The starting design was a 77-residue helical minibinder that lay against the flagellar assembly factor FliW from Solirubrobacteraceae, mainly along its own second helix.

Target sequence: MSVTLNSPRFGVVEIEDDGVIEFPLGLIGIEGTRYALIGQDDSAFAWLHSLDDPSFALPVMNPWTVFVDYEVEISDSEAARVGLTEADTTSVYVTVRATERQEDCSVNLRAPILVTEDRRGYQVINEFDSAPLRAPLFPQNTSQQAETAQSAA

Starting binder sequence: MPFEEFYELLKREAGGSEELLEKLIEIYISNIEDIADDMSEATREYFRKGIEFIEELYEKERRERRREKYLKIKNKR

Computed backbone of the complex, before any changes:
Amino acid sequence: MSVTLNSPRFGVVEIEDDGVIEFPLGLIGIEGTRYALIGQDDSAFAWLHSLDDPSFALPVMNPWTVFVDYEVEISDSEAARVGLTEADTTSVYVTVRATERQEDCSVNLRAPILVTEDRRGYQVINEFDSAPLRAPLFPQNTSQQAETAQSAA
Amino acid sequence: MPFEEFYELLKREAGGSEELLEKLIEIYISNIEDIADDMSEATREYFRKGIEFIEELYEKERRERRREKYLKIKNKR
Repeated sequence: MSVTLNSPRFGVVEIEDDGVIEFPLGLIGIEGTRYALIGQDDSAFAWLHSLDDPSFALPVMNPWTVFVDYEVEISDSEAARVGLTEADTTSVYVTVRATERQEDCSVNLRAPILVTEDRRGYQVINEFDSAPLRAPLFPQNTSQQAETAQSAA
Repeated sequence: MPFEEFYELLKREAGGSEELLEKLIEIYISNIEDIADDMSEATREYFRKGIEFIEELYEKERRERRREKYLKIKNKR
């Protein structure tokens, strides 16, 4: 069985059942529980696209492409809040603030999105080292490079 | 869902913790800001109003909680 997605970015796309990710609690503050990851070859970015509301998607990326020392630490109370178990193997994504000026793009390291092998998604609060909501993605005009973000401060 | 119901859901998820509620609101705002800018104007306006509403309500309740604590300390003396 498949889901038809009419995306403003991708047009009409067919999403197979195994491409649907169920978020039992949704993304924090956003209605809807069904998403699909739409990737591009050789791109560090993918699109977490709503299947319940085709009018929006969030760009996401694997945080280790830029932040090689990134870690995710989930407290027992946070795991209980979202219903995630230690038995689940997960892939990790972080949302990207995409702006017109590339040097202003940033990623949300504080609230990673975990996707289990059986296609459940969870947005969790990361307790590791006070992970920032806005970590600079590009130090300069270097696309898709895993270089340290340049900071004037 | 009406924005007031969204706010009550966030409060329930925070389990009475003001610190956790603030974190959830910050993440909510960040999630909305991360949505691709090619969404419809109606959808964009909906989310903008949502952020404004949630922030105003949280700040209003935060001020009320601080005032209640002040009155309780005054009455204990």

On binder helix 2, L24, I27, Y28 and I32 covered the target's I28–G29–I30 loop, I35 met target F56 and L58, and E26, E33, D34 and D38 paired with target arginines. Helix 1 reached target G29, E31 and R81, and helix 3 met target S55 and F56. All structures and binding outcomes here were computed, not measured.

Round 1 made I32N in helix 2, which was predicted to weaken binding greatly. The isoleucine had rested against target I30, and with asparagine the binder could not be placed reliably. A polar amide was probably a poor partner for that hydrocarbon side chain.

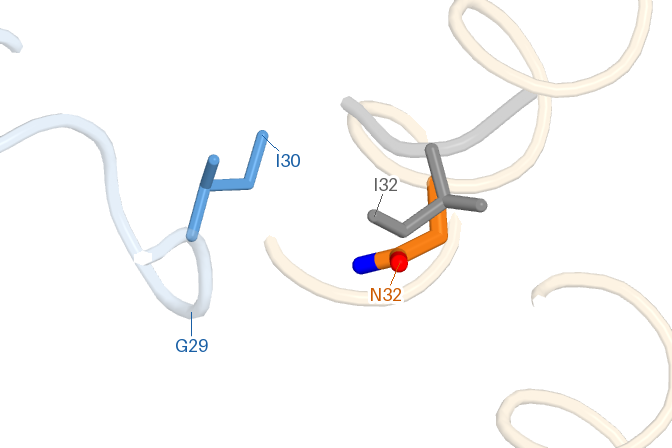
Binder I32N near target G29 and I30, with the old side chain gray, the new one orange and target residues blue. These views use one predicted model apiece and draw its polar contacts as dashes; the text goes by what most predictions agree on, which may be fewer bonds.

Round 2 tried D34M, also in helix 2, and scored far below the parent. The aspartate had lain along target T95, V96 and R97, with a hydrogen bond to T95 and a salt bridge to R134. Methionine offered neither polar interaction, and no dependable model of the complex emerged.

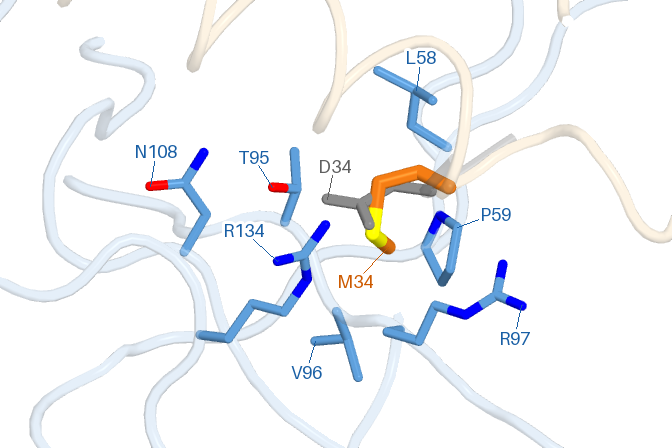
Binder D34M among target T95, V96, R97 and R134.

Round 3 made D34R, which came out far behind in the prediction. The binding mode was again uncertain. A long, positive side chain presumably suited a site flanked by target R97 and R134 much less than a short acid did.

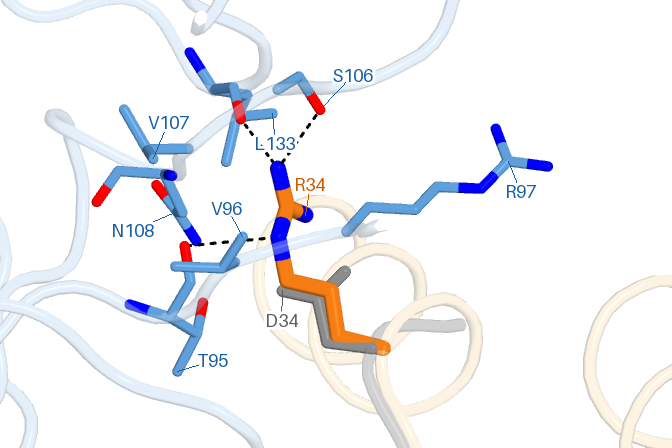
Binder D34R near target T95, V96, R97 and N108.

Round 4 made F6V in helix 1, which was predicted to strengthen binding and became the parent. The phenylalanine had leaned on target G29 and E31, whereas valine only grazed G29. Binder Y28 gained contact with target I30, D37 with R97 and D38 with W47, although D34 and A36 lost some packing. Removing the ring may have let helix 2 settle differently.

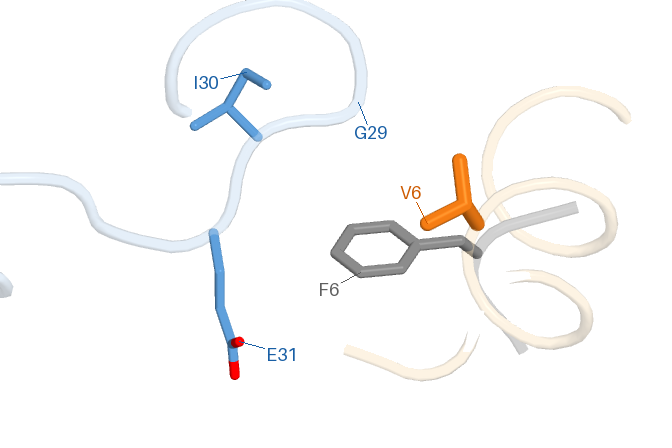
Binder F6V beside target G29, I30 and E31.

Round 5 combined L24I+S30T in helix 2 and scored below the parent. Position 24 still met target I28, while position 30 moved from target L133 to N108. Binder M1 lost its backbone hydrogen bond to target E31, E13 its salt bridge to R81, and Y28 its contact with I28. The cost could not be assigned to either replacement.

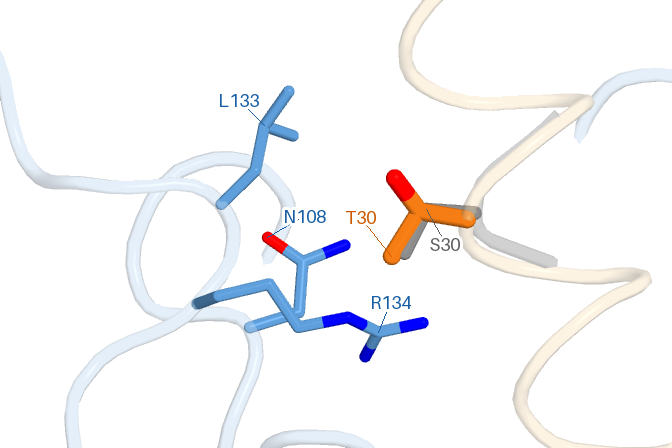
Binder S30T near target N108, L133 and R134.

Round 6 paired E26W+E33I in helix 2 and was predicted to weaken binding. E26 had formed a salt bridge with target R110, and E33 with R97 and R134. Tryptophan only brushed target L133, and isoleucine lay against R97. These nonpolar contacts apparently did not repay the combined loss of charge pairing.

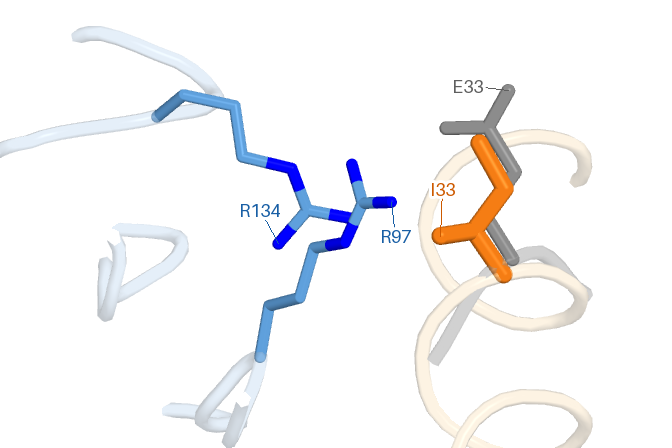
Binder E33I beside target R97 and R134.

Round 7 made L10F+L20I, in helices 1 and 2, and came out behind in the prediction. Phenylalanine turned a faint contact with target I28 and G29 into a fuller one, while position 20 stayed marginal at target I125 and lost its light touch on R81. Binder I27, Y28 and D37 each lost a contact as others formed, so the local gain may have disturbed helix 2.

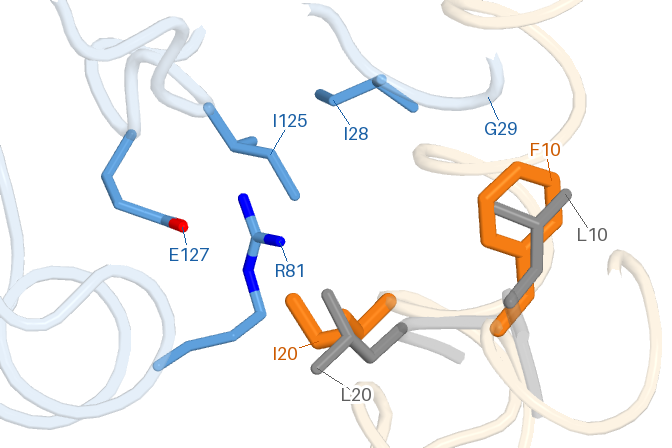
Binder L10F+L20I with target I28, G29, R81 and I125.

Round 8 introduced Y28H+I35S in helix 2 and scored below the parent. Histidine hydrogen-bonded to the backbone of target I28 and G29 but lacked the tyrosine's contact with I30. Serine still met target F56 and L58, with far less nonpolar surface than isoleucine. Poorer hydrophobic coverage at either site could explain the decline.

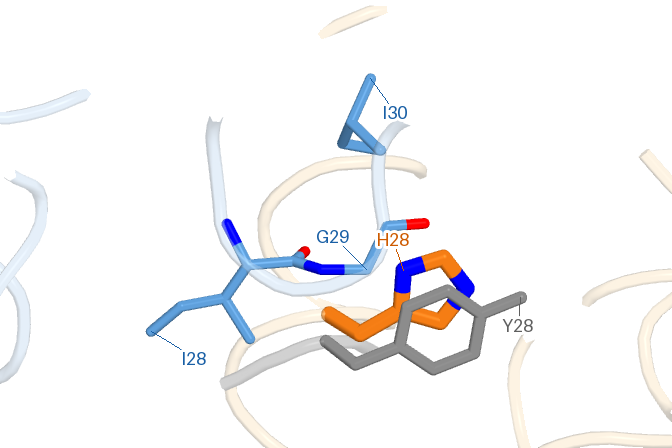
Binder Y28H against target I28, G29 and I30.

Round 9 made F47Y in helix 3, which left predicted binding about the same and was not kept. The phenylalanine had no consistent target contact in this parent, and tyrosine only skimmed target D53 and F56. The position seemed too peripheral for a hydroxyl to matter.

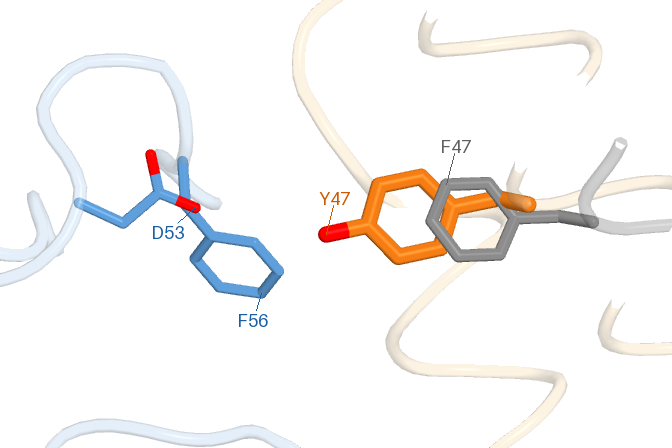
Binder F47Y near target D53 and F56.

Round 10 combined D38S+S40D, in helix 2 and the following loop, and came out ahead in the prediction, becoming the parent. Serine 38 exchanged a salt bridge with target R9 for a hydrogen bond and gave up contact with W47. Position 40 had no lasting target contact before or after, though neighboring M39 now met target S55. These contacts did not clearly explain the gain.

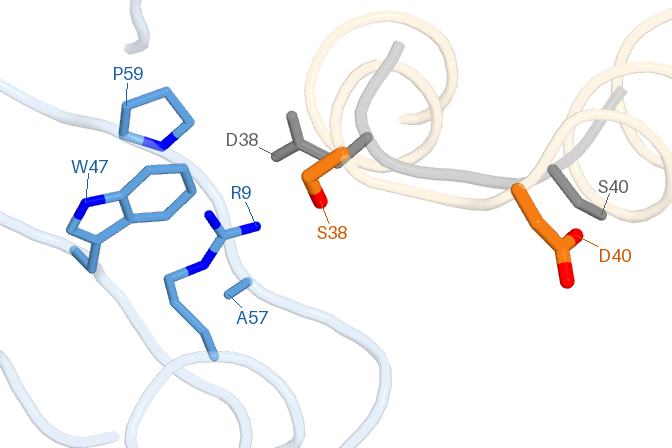
Binder D38S+S40D with target R9, W47, A57 and P59.

Round 11 made S30T+S38W in helix 2, scored above the parent and was carried forward. Threonine rested on target N108 in place of the serine's hydrogen bonds to N108 and R134. Tryptophan traded a hydrogen bond to target R9 for broad contact with R9, W47, P59 and A98. A large ring plausibly suited that largely nonpolar patch, but neither replacement was tested alone.

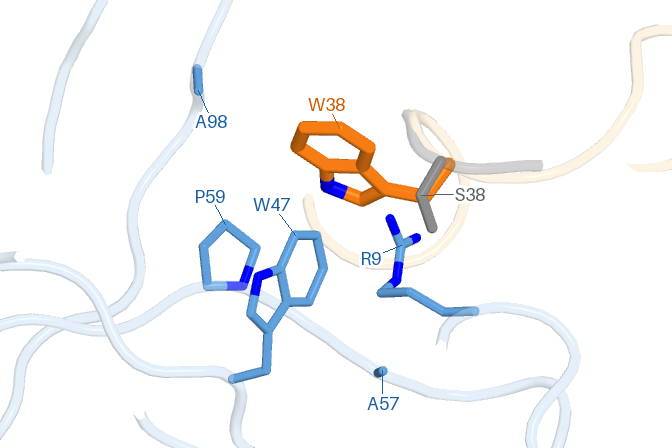
Binder S38W among target R9, W47, P59 and A98.

Round 12 tried L10F+D34E, in helices 1 and 2, and was predicted to weaken binding. Phenylalanine again pressed more fully on target I28 and G29. Glutamate kept the hydrogen bond to target T95 and lay along V96 and R97, but lost L58 and the salt bridge to R134. Length may therefore have mattered at position 34 as well as charge, although L10F had also appeared in an earlier losing pair.

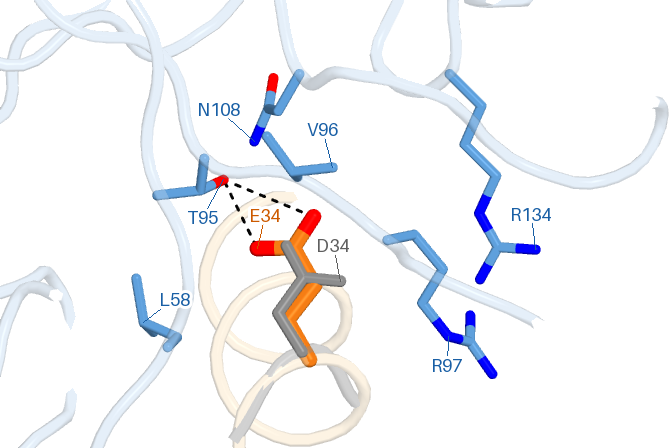
Binder D34E among target L58, T95, V96, R97 and R134.

Round 13 made E13R in helix 1 and came out behind in the prediction. The salt bridge to target R81 gave way to one with E78, a contact with I28 and a hydrogen bond to the Q123 backbone. Meanwhile binder N31 and I35 lost target I30, and W38 lost A98. The arginine's new partners seemed to come at the expense of packing along helix 2.

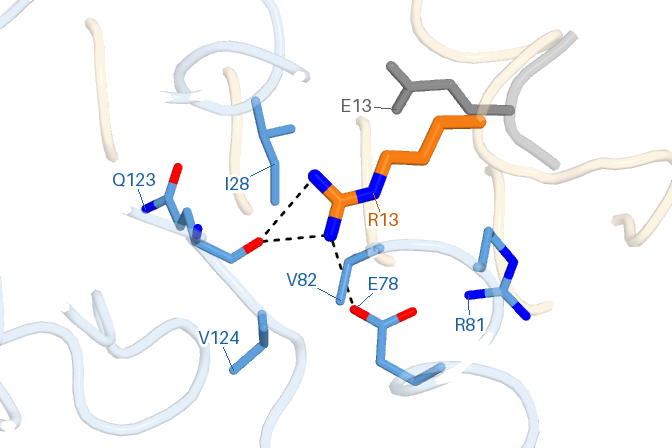
Binder E13R near target I28, E78, R81 and Q123.

Round 14 paired E26Y+I27A in helix 2 and scored level with the parent, which was retained. Tyrosine gave up the salt bridge to target R110 and made only slight contact with L133. Alanine kept target I28 but lost A111 and I125, the latter picked up by binder L24. That compensation may have helped, and the result suggested that E33I had contributed to the decline in round 6.

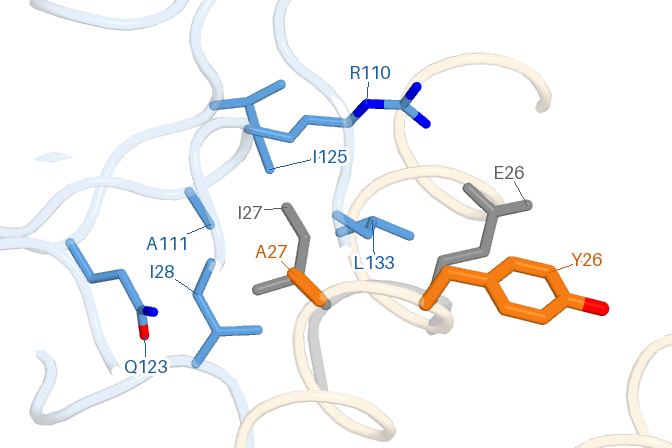
Binder E26Y+I27A with target I28, R110, A111, I125 and L133.

Round 15 combined E13R+Y28F, in helices 1 and 2, and scored below the parent. Arginine again paired with target E78, this time also sitting close to the like charge of R81. Phenylalanine preserved the tyrosine's contacts with target G29 and I30. Since E13R had lost on its own, it was the likelier cause.

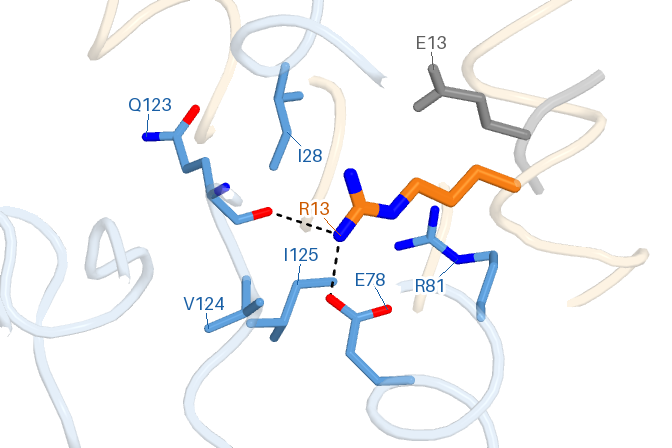
Binder E13R with target I28, E78, R81 and Q123.

Round 16 made K23D+T30E in helix 2, with no appreciable change in predicted binding, and the parent stayed. Aspartate lost the lysine's salt bridge to target E127 and most of its contact with I125. Glutamate left target N108 for L133 and a salt bridge with R134, while binder D34 lost its own bridge to R134. The two acids may simply have competed for one arginine.

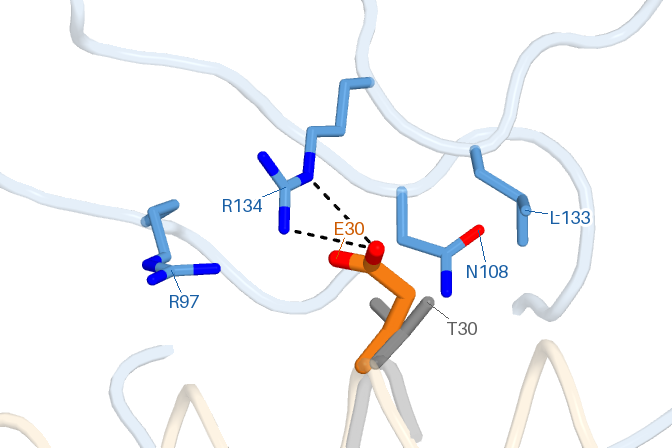
Binder T30E near target N108, L133 and R134.

Round 17 made Y28R in helix 2 and was predicted to weaken binding sharply. Arginine left the tyrosine's partners, target G29 and I30, to lie against L27 and I28 and hydrogen-bond to the backbone of L25, L27 and I28. Binder M1, K23 and L24 also lost contacts. As with histidine, backbone hydrogen bonds appeared to be a poor substitute for a ring covering target I30.

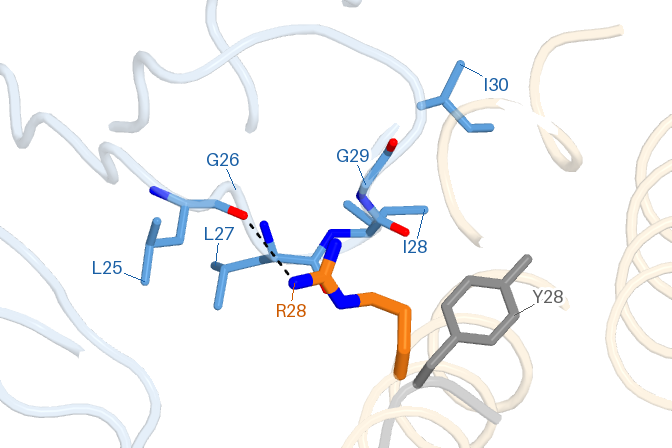
Binder Y28R along the target segment from L25 to I30.

The best design was the round 11 parent, carrying F6V+S30T+D38W+S40D relative to the start. It scored far above the starting design, with a confidently predicted interface.

Final binder sequence: MPFEEVYELLKREAGGSEELLEKLIEIYITNIEDIADWMDEATREYFRKGIEFIEELYEKERRERRREKYLKIKNKR

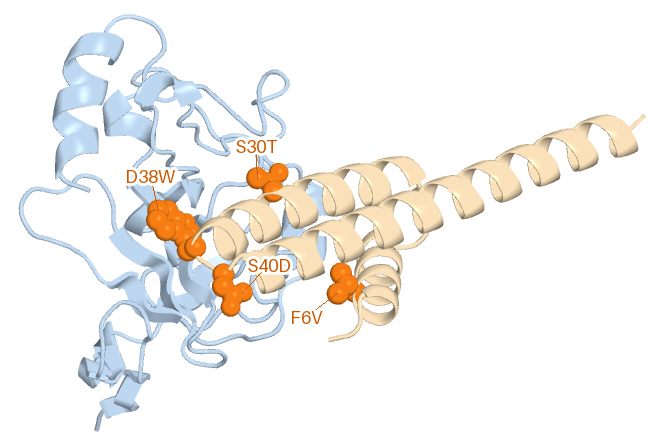
The final complex, with the target pale blue, the binder pale orange and side chains that differ from the start as orange spheres.

Overall, the predictions favored a helix that covered the target's I28–I30 loop with nonpolar side chains and presented acids to its arginines. The clearest preferences on the binder were a hydrophobic residue at 32, an aromatic ring at 28, and a short aspartate at 34 facing target T95 and R134. Glutamate beat arginine at 13, opposite target R81, and valine beat phenylalanine at 6. Evidence from paired replacements also supported tryptophan at 38 over target W47 and P59, isoleucine at 35 against F56 and L58, and an acid at 33 for R97 and R134. Binder positions 23, 26, 27, 30 and 47 looked more tolerant. The predictions argued against polar side chains facing target I30, longer residues at 34, arginine at 13 or 28, and new contacts that cost helix 2 its existing ones.